The target is a minimal CRISPR polymerase domain-containing protein from Thermogemmatispora, or possibly one domain of it.

Target sequence: MGVIEHRSGYQVERVYGIDGDKIGARLEALFIQNDLAEIRRFSQRVTEAMEEIKRLIKCNDGDIVFCSGDSILFLGNFEDEWCRWILQRFAELTGCTASMGVGESPQEAYLGLKLAKAVGGGALIYYRQWETCP

Starting nanobody, numbered sequentially like the target: QVQLVESGGGLVQVGGSLRLSCVVSGSSIEYSLLGWYRQAPGKRREMVADIYLEDNPTYAGSVKGRFTISRDNAKKTSYLQMNNVKPEDTGVYYCRLLGPKTYWGQGTQVTVSS

This is the structural model for those sequences.
């Protein structure tokens, strides 16, 4: 049996995981190029992007559970278009895409995020795991 | 309940100007993307302009340089200043608020006459 969506008029709070794509690899390339000025500029852009996205989440009734580096785990009830706008905003600010996984648990959000990365990044994946009943 | 109400539409001569307003009730607009969209008869609704926070608005290429989007957070209002209007600007203009959900106004008719 697949995932059963909740019925209209009843909202289940969802778990969202967002993570920048290839941020570490981009920074590593800059280290190899010995470009301190661009390392500083890129790091600043990522930091500023993360701060803005956290503010967008909080100001729109989201609950930030975890934020570290280029990753955020948050709770709320957000439509696809808002989520895609958040990903677009990250790309505009940093020049790198970001991916988002969505589920009804931290595990599902994480697995959705891993799948988004696996399909090439820049993706929004809603993931639901089939549970075995006792 | 979030509600968006547009005003300021009407008849305007080619080359003229018109200012649209959108008042938002039931929500803060401070950290939301505000936009204006339009729909000409027989065509799909298209983005005209978007603005987030105070700076860096985005415009459709067809209106860049002629239209200006702005916002007043204290009044919960978005504005679209339409200058040097052309016949192809004719259509219904919709205000949009992008938050956790997407909200639309009822639309206001703009008709450009020669």
């Amino acid at each position: 049996m697949g995932v059963i969506e909740h019925r209209s008029g009843y909202q289940v709070e969802r778990v969202y995981g967002i993570d920048g794509d290839k941020i570490g690899a981009r920074l590593e390339a800059l280290f190899i190029q010995n470009d301190l000025a661009e390392i500083r500029r890129f790091s600043q852009r990522v930091t500023e992007a993360m701060e803005e996205i956290k503010r967008l989440i909080k100001c729109n009734d989201g609950d930030i559970v975890f934020c570290s580096g280029d990753s955020i785990l948050f709770l709320g009830n957000f439509e696809d278009e808002w989520c895609r706008w958040i990903l677009q905003r990250f790309a505009e600010l940093t020049g790198c895409t970001a991916s988002m996984g969505v589920g009804e648990s931290p595990q599902e959000a994480y697995l959705g995020l891993k799948l988004a990365k696996a399909v090439g990044g820049g993706a929004l994946i809603y993931y639901r795991q089939w549970e075995t009943c006792p | 309940q979030v509600q968006l109400v547009e005003s300021g539409g009407g008849l305007v001569q080619v080359g003229g100007s018109l200012r649209l307003s959108c008042v938002v009730s039931g929500s803060s607009i401070e950290y939301s993307l505000l936009g204006w969209y339009r729909q000409a008869p027989g065509k799909r609704r298209e983005m005209v302009a978007d603005i987030y926070l105070e700076d860096n608005p985005t415009y459709a290429g067809s209106v860049k340089g002629r239209f200006t989007i702005s916002r007043d957070n204290a009044k919960k209002t978005s504005y679209l200043q339409m200058n040097n209007v052309k016949p192809e600007d004719t259509g219904v203009y919709y205000c949009r608020l992008l938050g956790p959900k997407t909200y639309w106004g009822q639309g206001t008719q703009v008709t450009v006459s020669s």

Every structure here is modelled, and every verdict on binding comes from a predicted interface score rather than a measurement.

What happens when the binder takes phenylalanine in place of Tyr31, valine in place of Leu98 and leucine in place of Pro100? On the target, Tyr31 touches Arg55, Cys59 and Asn60; Leu98 lies against Glu81, Trp82 and Trp85; and Pro100 meets Asn60 and Phe78 while hydrogen-bonding backbone to backbone with Glu79. The step is a large predicted loss. No reliable pose emerges, and the blame cannot be divided.

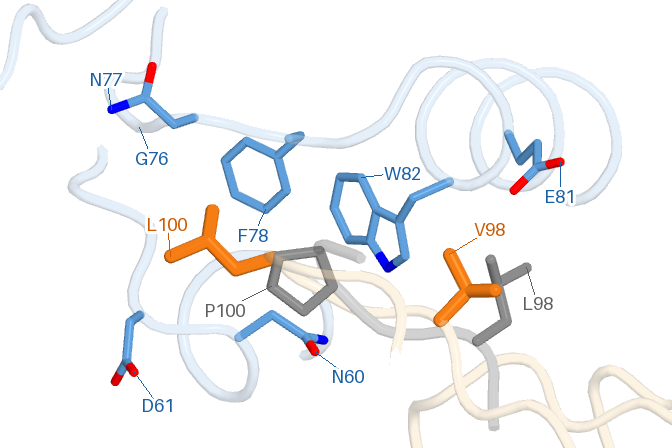
Leucine at binder position 100 and valine at 98 near the target's Asn60, Phe78 and Trp82, with old side chains gray, new ones orange and target residues blue. In every panel, a dashed line is a polar contact in that particular model; the text follows the consensus of the predictions, so the two can differ.

How does serine in place of Pro100 fare, in the CDR3 spot beside the target's Asn60, Phe78 and Glu79? It is inferior by the score. Serine still touches Asn60 and Phe78 and adds a backbone hydrogen bond to Asn60, but the Glu79 bond goes, and the binder's Leu98 leaves the target's Trp85. Without proline's rigid ring, this loop may settle differently.

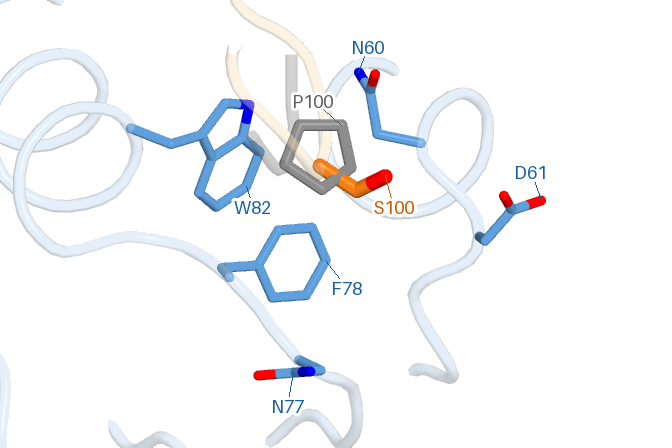
Serine at binder position 100 near the target's Asn60 and Phe78.

What about histidine in place of Tyr31, threonine in place of Pro100 and asparagine in place of Lys101? The old residues rest on the target's Arg55, Cys59 and Asn60, on Asn60 and Phe78, and on Glu79, respectively. This step is computed to be strongly unfavorable, and its pose is too uncertain to explain why.

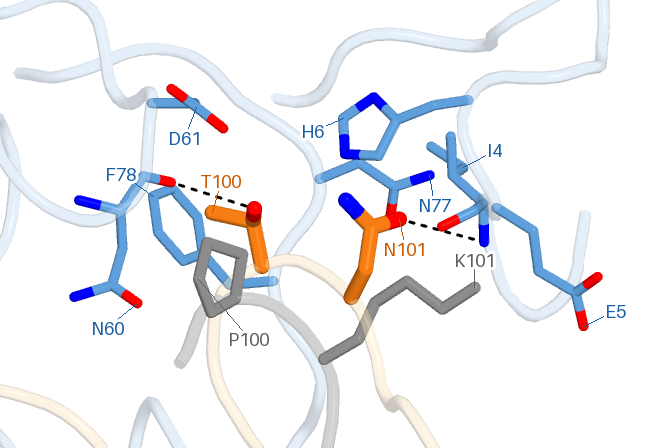
Threonine at binder position 100 and asparagine at 101 near the target's Asn60, Asn77 and Phe78.

Does valine in place of Pro100 suit the site against the target's Asn60 and Phe78? It is predicted to diminish binding sharply, leaving no dependable pose. A side chain that branches next to the backbone may fit this turn poorly.

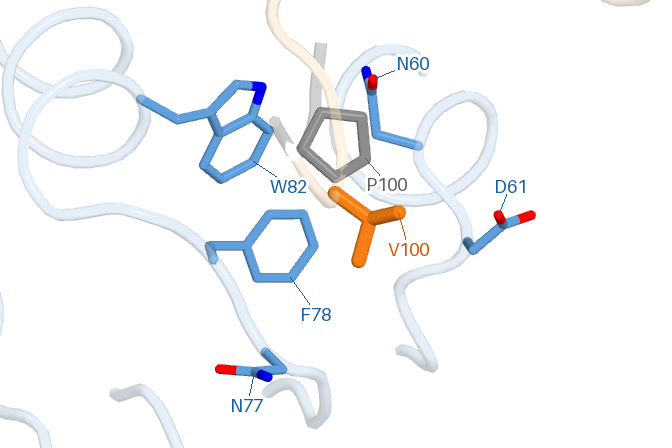
Valine at binder position 100 near the target's Asn60 and Phe78.

What follows from glycine in place of Tyr31, phenylalanine in place of Leu98 and arginine in place of Thr102? Tyr31 covers the target's Arg55 and Cys59, Leu98 meets Glu81, Trp82 and Trp85, and Thr102 makes a backbone hydrogen bond to Glu79. The trio is expected to reduce affinity greatly. The model cannot place the binder with confidence, so no edit can be singled out.

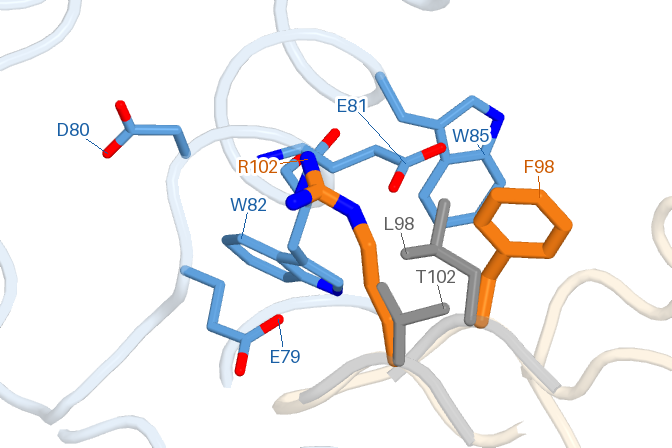
Arginine at binder position 102 and phenylalanine at 98, overlaid on the earlier pose near the target's Glu79, Glu81 and Trp82.

How does methionine in place of Pro100 do against the target's Asn60 and Phe78? It is far inferior by the score, with no trustworthy pose. Together with valine, it suggests that this position has little room for larger side chains.

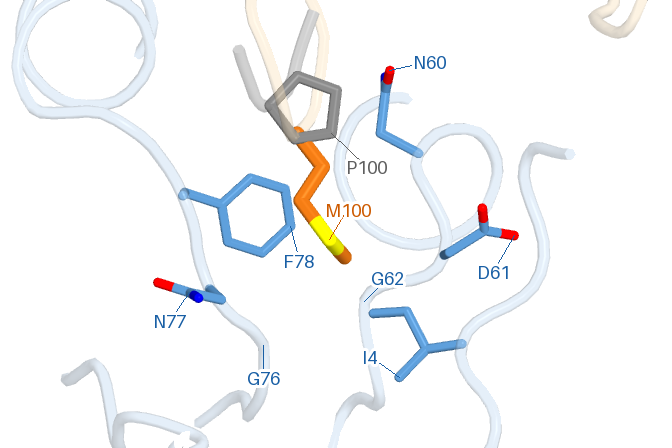
Methionine at binder position 100 near the target's Asn60, Asp61 and Phe78.

What comes of tyrosine in place of Gly99, which only grazes the target's Asn60 and Trp82? The result is a large predicted loss and an unresolved pose. The ring may crowd the target or strain a turn that needs a small residue.

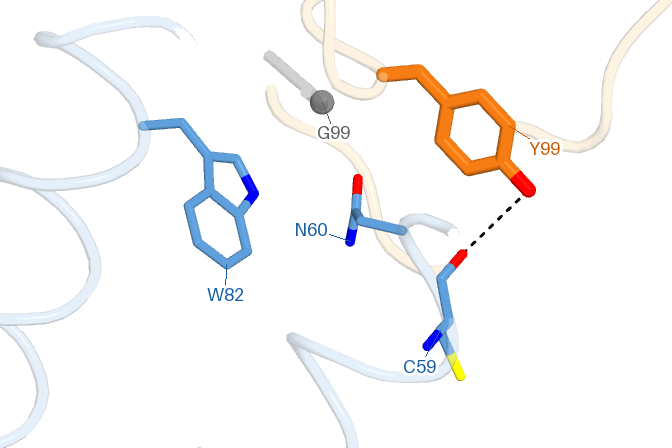
Tyrosine at binder position 99 near the target's Cys59, Asn60 and Trp82.

And glycine in place of Arg96, the salt-bridge partner of the target's Glu81? This edit is computed to be highly unfavorable, and no credible pose remains. The charge pair probably anchors CDR3, though glycine could also loosen the loop's base.

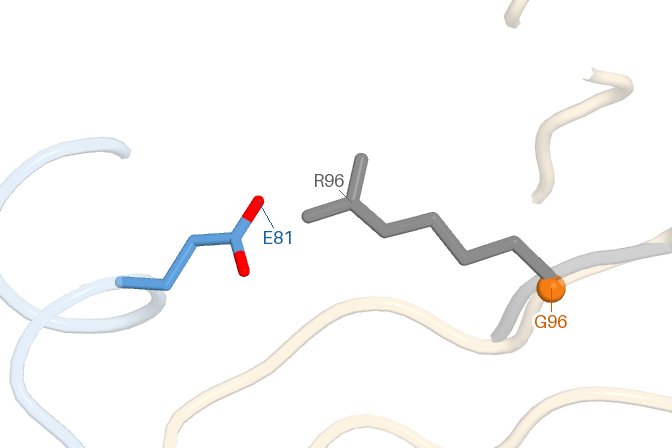
Glycine at binder position 96, overlaid on the earlier pose beside the target's Glu81.

What does lysine in place of Leu53 do at a CDR2 position with no consistent target contact? It is predicted to boost binding, and this design becomes the current lead. The binder's Tyr31 now also reaches the target's Leu56. The lysine sits near the target's like-charged Arg55, which would not explain a gain, but attraction to nearby Glu52 might.

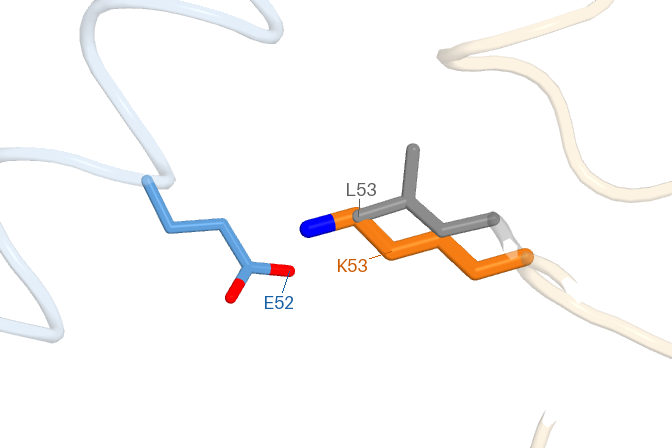
Lysine at binder position 53 near the target's Glu52.

How does the current lead respond to phenylalanine in place of Tyr31, isoleucine in place of Leu33 and tyrosine in place of Arg96? Tyr31 spans the target's Arg55, Leu56, Cys59 and Asn60, Leu33 touches Trp85, and Arg96 pairs with Glu81. The variant is far inferior by the score and has no reliable pose. Losing the salt bridge is a plausible cause, although the edits are not separated.

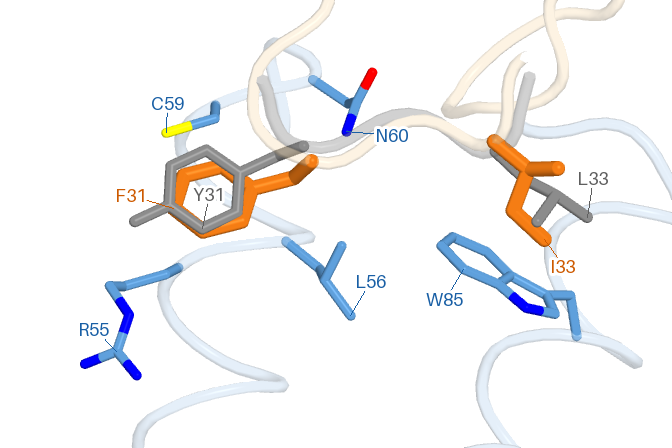
Phenylalanine at binder position 31 and isoleucine at 33, overlaid on the earlier pose near the target's Arg55, Cys59 and Trp85.

What about proline in place of Glu54, serine in place of Gly99 and serine in place of Pro100? Glu54 has no lasting target contact, Gly99 brushes the target's Asn60 and Trp82, and Pro100 engages Asn60, Phe78 and Glu79. The combination is expected to enhance affinity, and all three edits join Lys53 in the current lead. Ser100 touches Phe78 and makes backbone hydrogen bonds to both Asn60 and Glu79, while positions 54 and 99 gain no contacts. Serine alone lost the Glu79 bond earlier, so the other edits probably help it hold both.

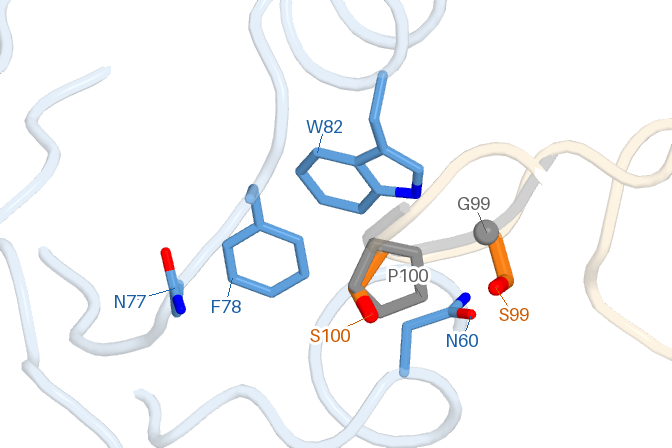
Serines at binder positions 99 and 100 near the target's Asn60, Phe78 and Trp82.

What is the effect of phenylalanine in place of Tyr52, aspartate in place of Asn56 and alanine in place of Pro57? Tyr52 hydrogen-bonds to the target's Glu52 and lies against it, Leu56, Trp85 and Arg89; Asn56 skims Arg89 and Glu92; Pro57 makes no steady contact. The step is about level by the score, so the current lead stays. Phenylalanine keeps the packing without the hydrogen bond, and aspartate forms a salt bridge with Arg89. The two changes may offset each other.

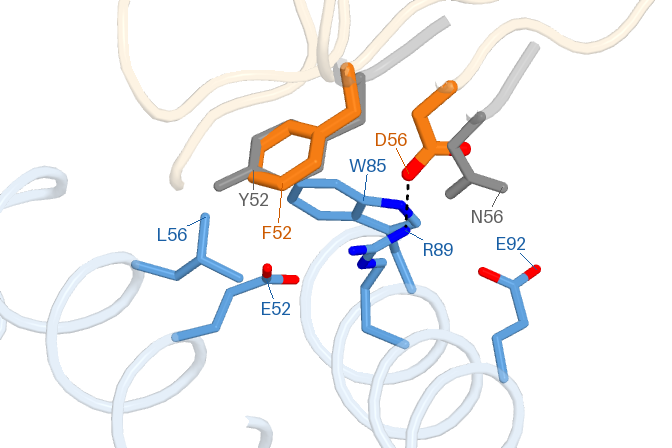
Phenylalanine at binder position 52 and aspartate at 56 near the target's Glu52, Trp85 and Arg89.

How about glutamine in place of Ser32, arginine in place of Asn56 and isoleucine in place of Leu98? Ser32 lightly touches the target's Asn60 and Trp85, Asn56 grazes Arg89 and Glu92, and Leu98 fits against Glu81, Trp82 and Trp85. These edits are predicted to diminish binding substantially. Glutamine gains a hydrogen bond to Asn60, but arginine brings positive charge close to Arg89 and isoleucine keeps only Trp82. Repulsion and thinner packing may both contribute.

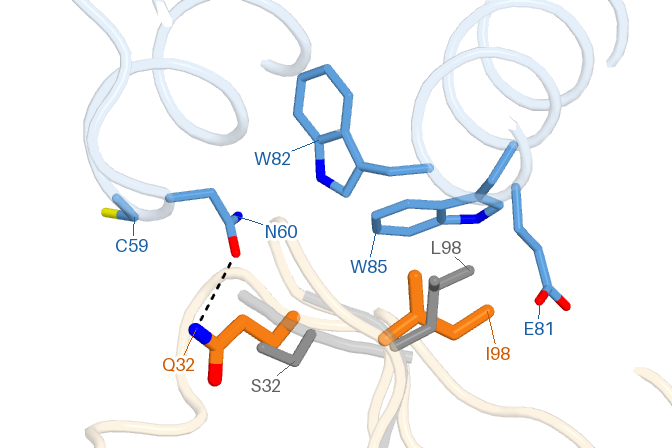
Isoleucine at binder position 98 and glutamine at 32 near the target's Asn60, Trp82 and Trp85.

What happens with glutamine in place of Leu33, valine in place of Tyr52 and serine in place of Leu98, three residues that all rest on the target's Trp85? A large predicted loss follows. The binder adopts another pose, with valine on the target's Val119 and Ala123, serine grazing Arg128 and glutamine making no stable contact. Stripping the hydrophobic cover from Trp85 probably undoes the original site.

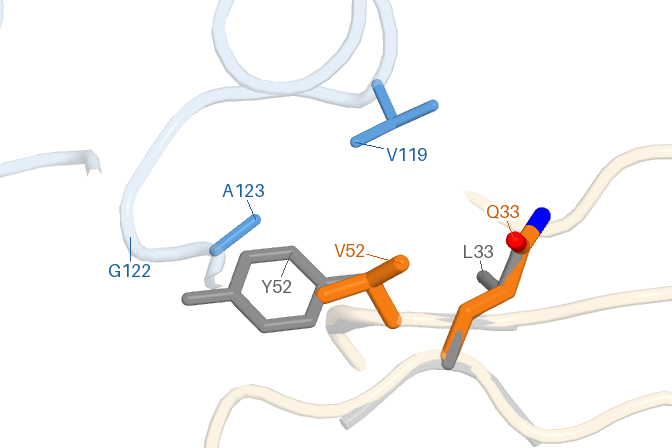
Valine at binder position 52 and glutamine at 33 with the target's Val119 and Ala123, the old binder overlaid on the new pose.

How does tyrosine in place of Lys53 compare, when that lysine forms a salt bridge with the target's Glu52 in the current lead? It is computed to be strongly unfavorable. The new ring meets the target's Glu52, Leu56 and Trp85, but the binder's Tyr52 loses Leu56 and its Leu98 loses Trp85. It seems to displace existing packing while giving up a charge pair.

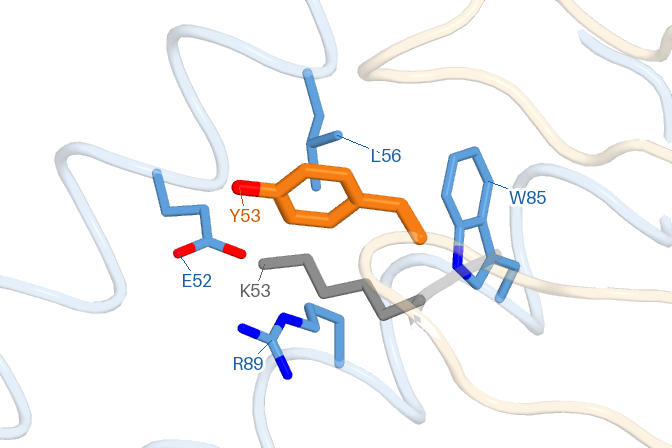
Tyrosine at binder position 53 near the target's Glu52, Leu56 and Trp85, the old binder overlaid on the new pose.

What results from isoleucine in place of Tyr31, valine in place of Leu33 and proline in place of Arg96? The originals contact the target's Arg55, Leu56, Cys59 and Asn60, its Trp85, and its Glu81, respectively. The step is expected to reduce affinity severely, and no convincing pose is found. As with the other replacements of Arg96, the missing salt bridge is a suspect.

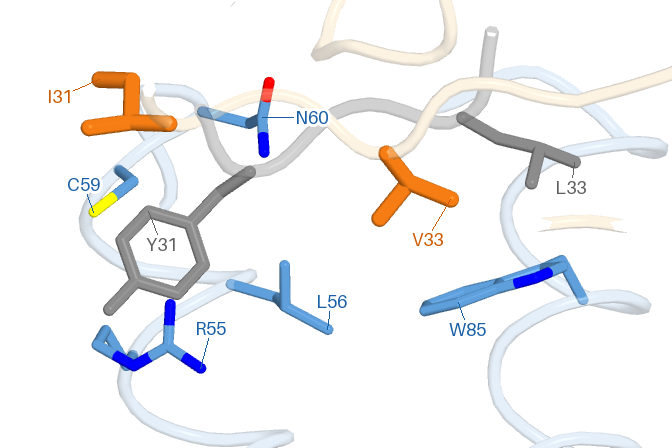
Isoleucine at binder position 31 and valine at 33 near the target's Arg55, Leu56 and Trp85.

What does phenylalanine in place of Leu98 do on its own against the target's Glu81, Trp82 and Trp85? It is far inferior by the score. Yet it keeps all three partners, while the binder's Ser99 gains a backbone hydrogen bond to Trp82 and its Ser100 packs against Asn60. The contacts do not explain the drop; leucine's shape may simply fit better.

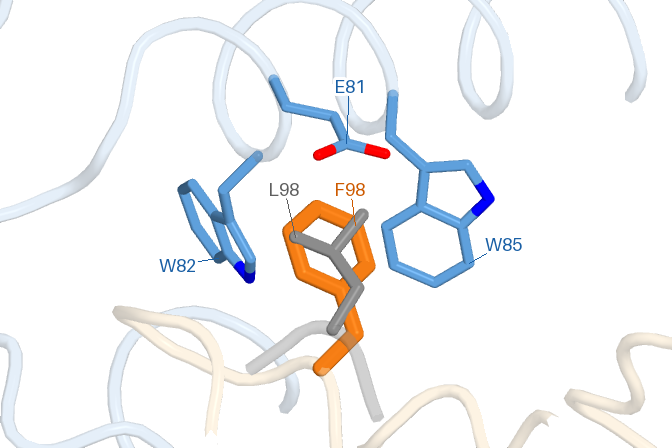
Phenylalanine at binder position 98 near the target's Glu81, Trp82 and Trp85.

And proline in place of Ser100, which touches the target's Phe78 and makes backbone hydrogen bonds to Asn60 and Glu79? This is a predicted loss. Proline rests on the target's Asn60, Phe78 and Trp82, and the binder's Arg96 and Ser99 add contacts with Glu81 and Asn60, but both backbone bonds at position 100 disappear. Proline has no backbone NH to donate, which may help explain why serine is preferred in this version of the loop.

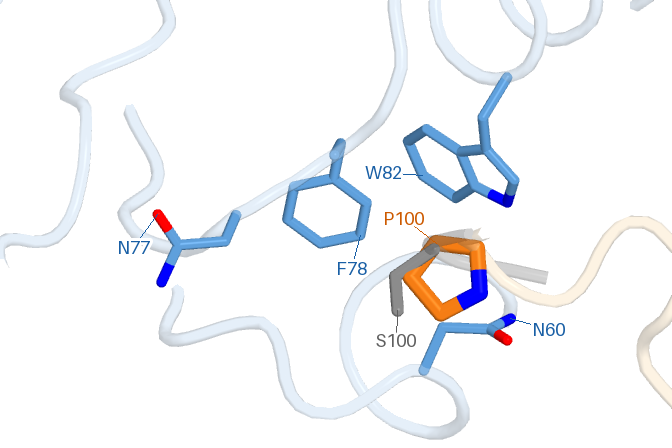
Proline at binder position 100 near the target's Asn60, Phe78 and Trp82.

Which design comes out best overall? It is the current lead, carrying Lys53, Pro54, Ser99 and Ser100. It is far superior to the start by the score, with a moderately confident predicted interface.

Final sequence: QVQLVESGGGLVQVGGSLRLSCVVSGSSIEYSLLGWYRQAPGKRREMVADIYKPDNPTYAGSVKGRFTISRDNAKKTSYLQMNNVKPEDTGVYYCRLLSSKTYWGQGTQVTVSS

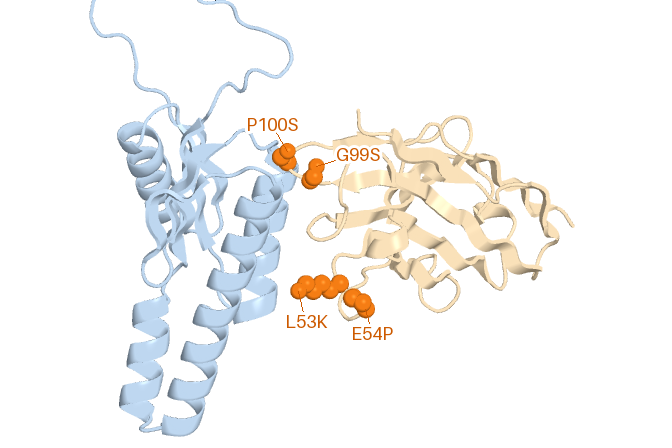
The final complex, with the target pale blue, the binder pale orange and the side chains that differ from the start as orange spheres.

What does this target want from a binder? The predictions favor hydrophobic cover for the target's Trp85 from the binder's Leu33, an aromatic ring at 52 and leucine at 98, which also meets Trp82. They favor positive partners for two target glutamates: Arg96 for Glu81 and Lys53 for Glu52. The binder's Tyr31 covers the target's helix from Arg55 to Asn60, though it is never edited alone.

In CDR3, the predictions prefer small residues at 99 and 100, with serine at both in the company of Lys53 and Pro54. Binder residues 100 to 102 then lie along the target's Phe78 and Glu79, held largely by backbone hydrogen bonds. The models disfavor bulk at 99 or 100, an aromatic ring at 53 or 98, removal of Arg96 and, less certainly, positive charge facing the target's Arg89.